# Editing a nanobody against a Desulfosarcina HPt protein

The target is an HPt domain-containing protein from Desulfosarcina.

Target sequence: MNFQELAEELGLEEEDYRELIELFMETGQADLSQLKTALDAGDAETVSRRAHTLCGSSGNMRLMKLHETAKRIELAADDGRLDNLSDDLNALEEGFANIARSLQG

Starting nanobody, numbered sequentially along the chain: EVQLVESGGGLVQPGGSLRLSCAASGGTILLSRIGWFRQAPGKEREFVAAIFVFIGRAAYADSVKGRFTISADNSKNTAYLQMNSLKPEDTAVYYCAKEAMGEWEDWGQGTLVTVSS

Co-folded model of the target and the binder:
């Protein structure tokens, strides 16, 4: 899916969506970094909070793979289950990398 | 988990103006679409206006176009509804909400606007 299609889903011009996605990348990468640190520390409450924020912001952007992945992480962390999240974490990182590549070219 | 609180309602005469505030806490609304809705006694809640907070893109119901203006102040994490040329039919409880996935959620408690001579 490209930025023009995502913009149309939101009723925005592509230029508007690109402005919004730049902010999403900045704040979302910070949330992901905090999530990773919390996961390494076994801090389920912080993992849940950071995942919740990513779930909401990615949903606002109509980035549905990121949204669903963040939701799975949030729900697992709410249950105190941190031991099977590596695939979801990799999917989040891949999602951000894909967006970054799309912004460059 | 964003909490929205409306304020600024009151009694005003027809033709008057009022400014409503929707203050957010528990998270930023920068990446959000914030909407205003209203519910008159005995009627269903109806859309009034919405704004994509960061980019400032706004939309309005036909009944309020030209009279109401939605805006946001990112430094205060707050959205506003400026209501001008008020009419008795604008009387309602006004609610703000945040959009998530095409659905409106995180509704505030509402603020009453009464337009009466």
């Amino acid at each position: 899916m490209n930025f023009q299609e995502l913009a149309e889903e939101l009723g925005l011009e592509e230029e508007d969506y690109r402005e919004l996605i730049e902010l999403f990348m900045e704040t979302g990468q910070a949330d992901l970094s905090q999530l990773k640190t919390a996961l390494d520390a076994g801090d389920a409450e912080t993992v849940s909070r950071r995942a919740h924020t990513l779930c909401g912001s990615s949903g606002n952007m109509r980035l549905m793979k990121l949204h669903e992945t963040a939701k799975r992480i949030e729900l697992a962390a709410d249950d105190g289950r941190l031991d099977n999240l590596s695939d979801d974490l990799n999917a989040l990182e891949e999602g951000f990398a894909n967006i970054a590549r799309s912004l460059q070219g | 988990e964003v909490q929205l609180v409306e304020s600024g309602g009151g009694l005003v005469q027809p033709g008057g103006s009022l400014r409503l505030s929707c203050a957010a806490s528990g998270g930023t609304i920068l990446l959000s679409r914030i909407g205003w809705f209203r519910q008159a006694p005995g009627k269903e809640r109806e859309f009034v206006a919405a704004i994509f907070v960061f980019i400032g893109r706004a939309a309005y119901a036909d009944s309020v176009k030209g009279r109401f203006t939605i805006s946001a102040d990112n430094s205060k994490n707050t959205a506003y509804l400026q209501m001008n040329s008020l009419k008795p039919e604008d009387t309602a409880v006004y609610y703000c909400a945040k959009e998530a996935m095409g659905e409106w959620e995180d509704w505030g408690q509402g603020t009453l606007v009464t337009v009466s001579s």

All structures and effects described here are computed predictions, not measurements.

## CDR1 and the target's L23

The first step changes the binder's L to Y at position 31, and is expected to hurt badly. L31 nestles against the target's L20, L23 and F24, while its backbone hydrogen bonds to the target's N60. With tyrosine there is no reliable binding pose, perhaps because the ring is too large for this hydrophobic site. The starting design remains the running best.

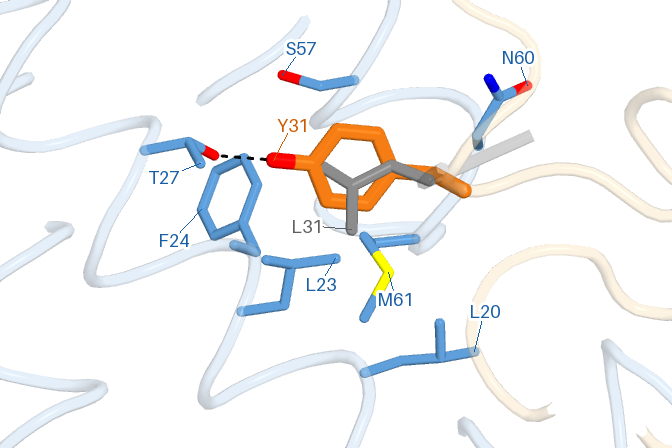
L to Y at position 31 near the target's L20, L23, F24 and N60, with the old side chain gray, the new one orange and target residues blue. In every panel, a dashed line is a polar contact in that particular model; only those that persist from model to model count as bonds in the text.

Next door, L to M at position 30 is expected to make little difference. Both side chains rest on the target's L23, and methionine's similar size and greasiness probably make it an even trade. L30 stays.

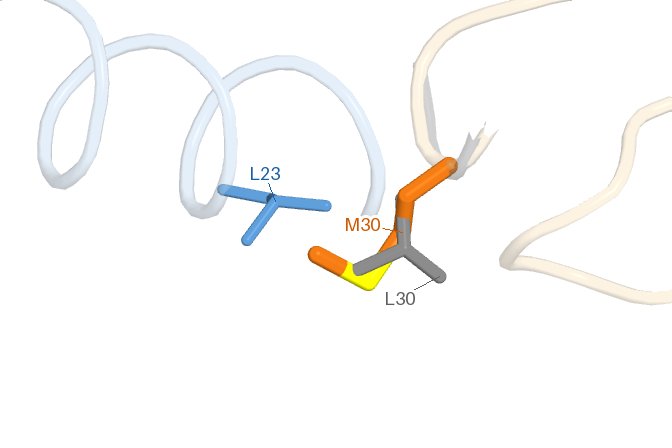
L to M at position 30, with the target's L23.

## CDR2 and the helix carrying D16 and E19

Two edits come together here, F to I at position 54 and R to I at position 57, and the predicted damage is large. F54 lies across the target's E19, L20 and L23, while R57 touches its L12 and forms a salt bridge with its D16. The variant gives up both a ring and a charge, and cannot be placed with confidence. Either loss could be responsible, and neither edit is kept.

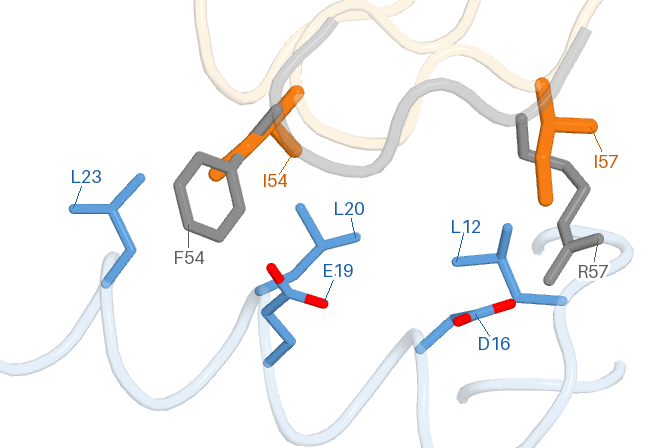
F to I at position 54 and R to I at position 57, with the target's L12, D16, E19, L20 and L23.

On its own, F to Y at position 54 is expected to help. Tyrosine covers the same target residues, E19, L20 and L23, so the contacts do not explain the gain. A ring with a polar tip may suit a surface where leucines meet a glutamate, though no new hydrogen bond appears. Y54 joins the running best.

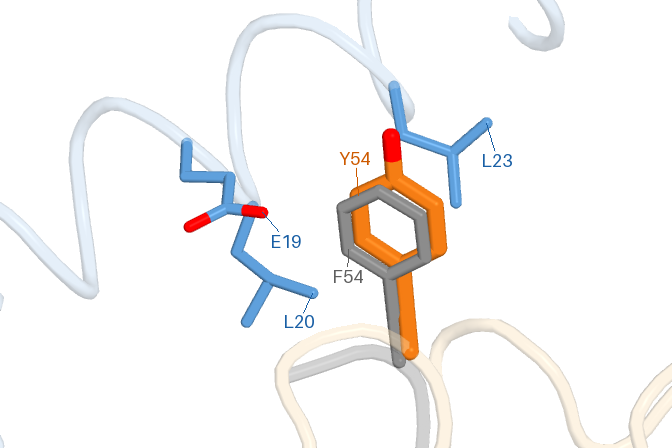
F to Y at position 54, with the target's E19, L20 and L23.

## Contacts across the three loops

Back in CDR1, L to W at position 30 is expected to hurt. Tryptophan touches the target's L23, just as leucine does, and finds no further partner. Since methionine is tolerated, this spot may prefer a flexible, medium-sized chain to a bulky ring. The running best keeps L30.

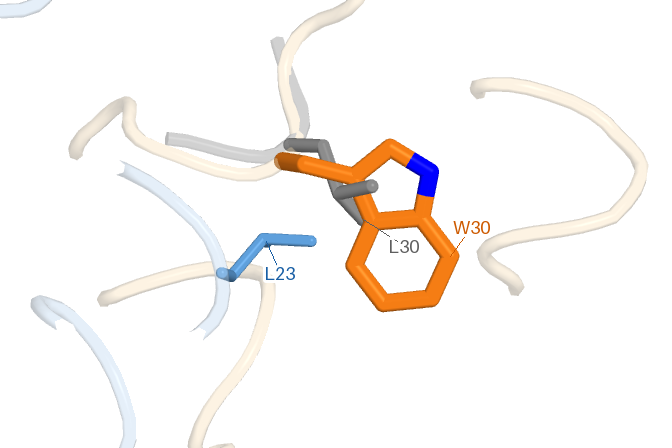
L to W at position 30, with the target's L23.

The next step pairs R to Y at position 57 with G to L at position 102, and a large loss is expected. Y57 still reaches the target's L12, but the salt bridge to its D16 is gone. In CDR3, L102 presses against the target's R62, which glycine only grazes. The missing charge pair is a plausible cause, but so is replacing a flexible glycine. Both edits are dropped.

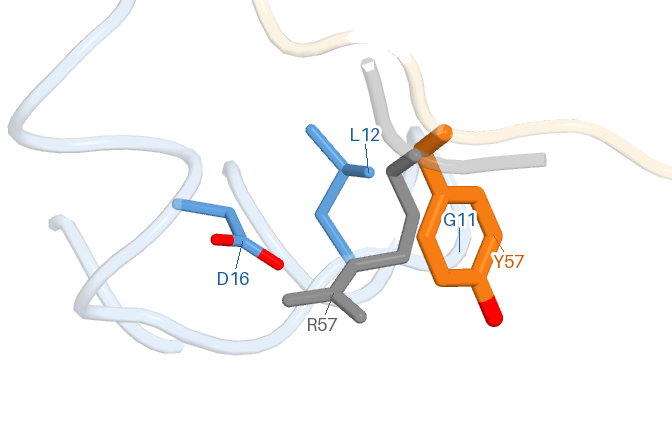
R to Y at position 57, with the target's G11, L12 and D16.

Changing I to F at position 55 is expected to hurt a great deal. In the running best, I55 fits among the target's L12, D16, E19 and L20. Phenylalanine is also hydrophobic, yet yields no dependable pose, which suggests that shape matters in this space. I55 stays.

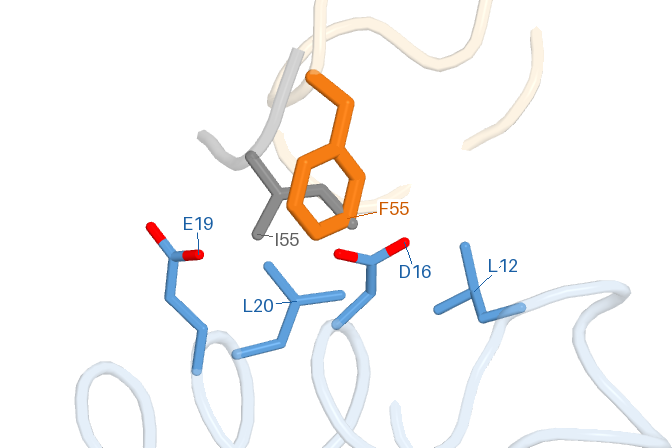
I to F at position 55, with the target's L12, D16, E19 and L20.

Combining I to H at position 55 with E to A at position 99 also brings a steep predicted decline. Histidine puts a polar ring where isoleucine nestles, and alanine cannot form E99's salt bridge with the target's R62. The binder's placement becomes uncertain. That fits a dislike of rings at 55, but the two effects cannot be separated, and the pair is discarded.

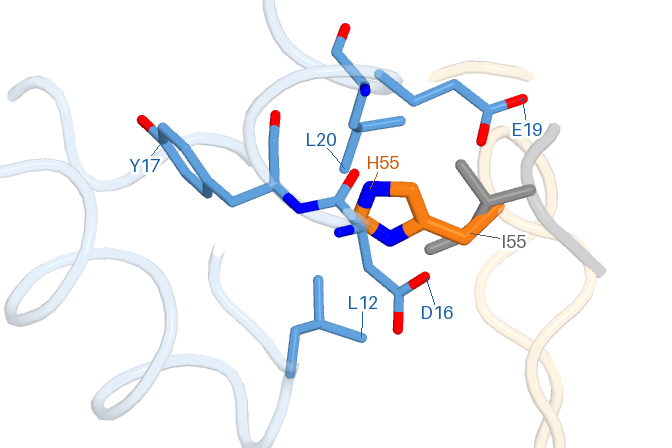
I to H at position 55, overlaid on the earlier design's pose, with the target's L12, D16, Y17, E19 and L20.

## The target's leucines

The edit F to H at position 52 is expected to hurt severely. F52 leans on the target's L10 and L12, and with histidine no convincing pose emerges. A smaller, more polar ring is probably a poor cover for two leucines. The edit is not kept.

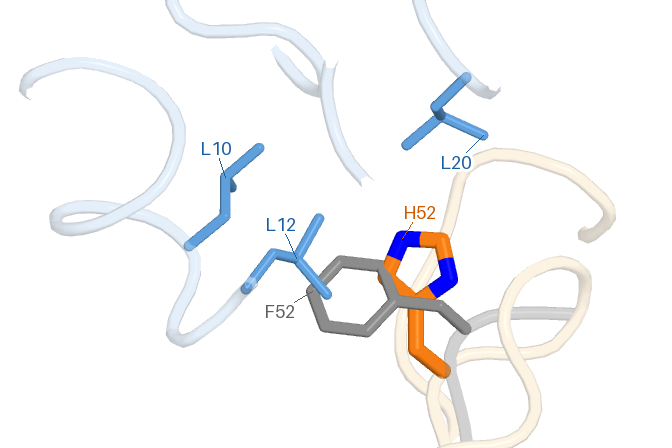
F to H at position 52, with the target's L10, L12 and L20.

With L to V at position 31, the expected harm is again large. Valine retains the backbone hydrogen bond to the target's N60 and the contacts with L23 and F24. It also picks up the target's S57 and M61, but loses L20. Given the tyrosine result, the site seems to need leucine's particular reach and shape, and extra neighbors do not compensate. L31 remains.

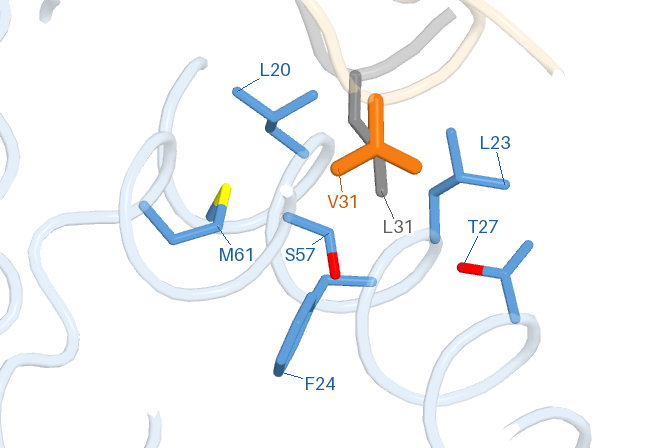
L to V at position 31, with the target's L20, L23, F24, S57 and M61.

Going from F to W at position 52 is expected to help. Tryptophan holds on to the target's L10 and L12 and extends to L20. Its broader ring likely buries more of this hydrophobic patch, the opposite of what histidine offers. The running best now carries W52 and Y54.

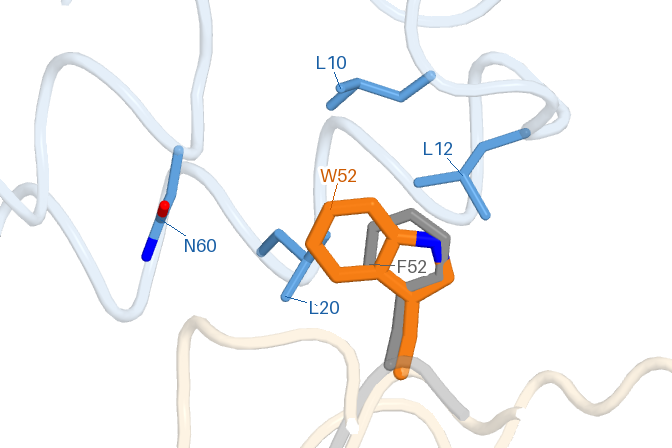
F to W at position 52, with the target's L10, L12, L20 and N60.

## CDR3 and the surface around R62

Shortening E to D at position 99 is expected to leave things about the same. In the current running best, E99 lacks its earlier salt bridge and merely brushes the target's N60, as does aspartate. With so little contact, the length of the acid probably matters little. E99 stays.

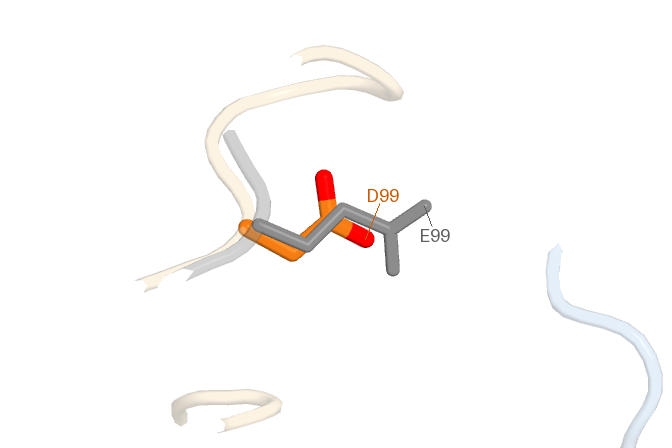
E to D at position 99, with no target residue near enough to be drawn.

Together, R to L at position 33 and M to L at position 101 are expected to help. Neither residue at 33 makes a lasting contact with the target. M101 at this point touches the target's G59 and M64, and L101 adds H67, a contact methionine also has in the starting design. Leucine may fill this site more steadily, but an indirect effect from 33 is possible too. Both edits enter the running best.

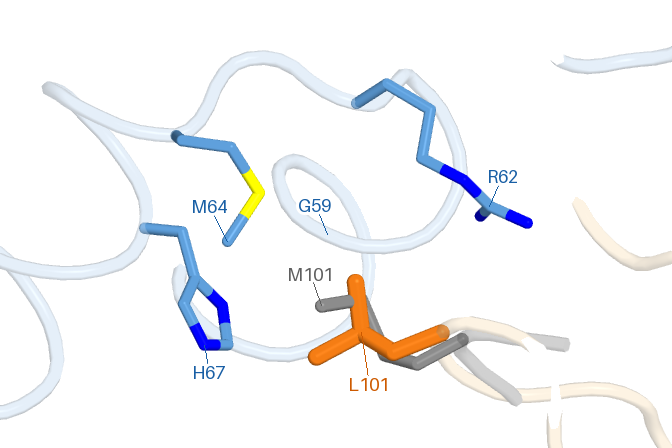
M to L at position 101, with the target's G59, R62, M64 and H67.

## The target's central patch and its edges

Pairing Y to D at position 54 with G to A at position 102 is expected to hurt heavily. Aspartate removes the ring covering the target's E19, L20 and L23, and would bring a negative charge near E19. Alanine replaces a glycine that scarcely reaches the target's R62. No trustworthy pose results, and either edit could contribute. The running best is unchanged.

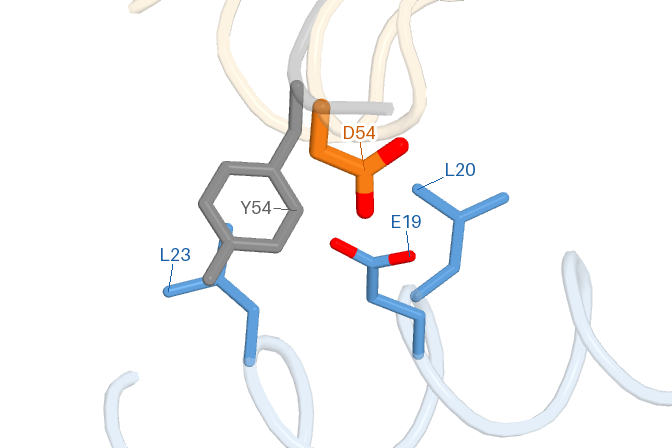
Y to D at position 54, overlaid on the earlier design's pose, with the target's E19, L20 and L23.

In CDR1, L to F at position 30 plus L to I at position 31 gives a large expected loss. F30 still meets the target's L23. I31 keeps the target's L23, F24 and the backbone bond to N60, and gains M61, but like valine it loses L20. Branching close to the backbone may be a poor fit at 31, although the ring at 30 could share the blame. Both leucines stay.

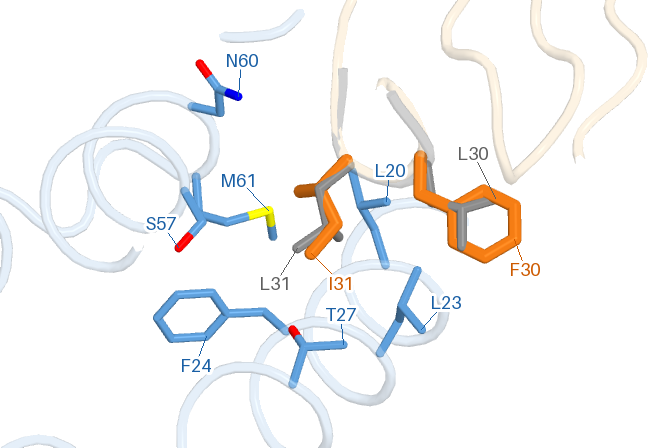
L to I at position 31 and L to F at position 30, with the target's L20, L23, F24, N60 and M61.

Making Y to K at position 54 alongside G to L at position 102 is expected to hurt sharply. Lysine could in principle pair with the target's E19, but it lacks tyrosine's flat face for L20 and L23. Leucine adds bulk near the target's R62. The pose is again unreliable, with no way to assign the cause to one edit, and neither is kept.

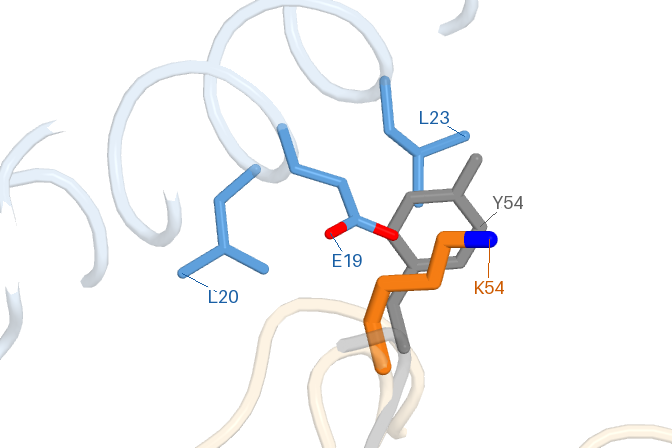
Y to K at position 54, with the target's E19, L20 and L23.

## What this target wants

The best design overall carries L33, W52, Y54 and L101. It is predicted to be far better than the start, with a confidently modelled interface.

Final sequence: EVQLVESGGGLVQPGGSLRLSCAASGGTILLSLIGWFRQAPGKEREFVAAIWVYIGRAAYADSVKGRFTISADNSKNTAYLQMNSLKPEDTAVYYCAKEALGEWEDWGQGTLVTVSS

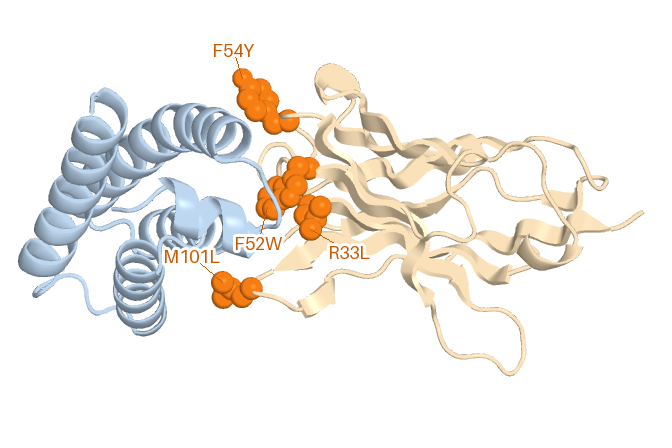
The final complex, with the target pale blue, the binder pale orange and side chains that differ from the start as orange spheres.

The predictions favor close hydrophobic cover of the target's L10, L12, L20, L23 and F24. On the binder, that means leucine at 31, with its backbone bond to the target's N60, and isoleucine at 55. Aromatic bulk pays at 52, where tryptophan does best, and tyrosine beats phenylalanine at 54. Position 30 accepts leucine or methionine.

Around this core, the favored design pairs R57 with the target's D16 and E99 with its R62, though the latter bridge comes and goes and aspartate is tolerated at 99. L101 covers the target's G59, M64 and H67, with its predicted benefit seen only alongside L33.

The predictions argue against rings at 30, 31 and 55, valine or isoleucine at 31, and histidine at 52. Removing the ring at 54, the charge at 57 or the glycine at 102 also looks risky, but those edits appear only in pairs, so their individual costs remain uncertain.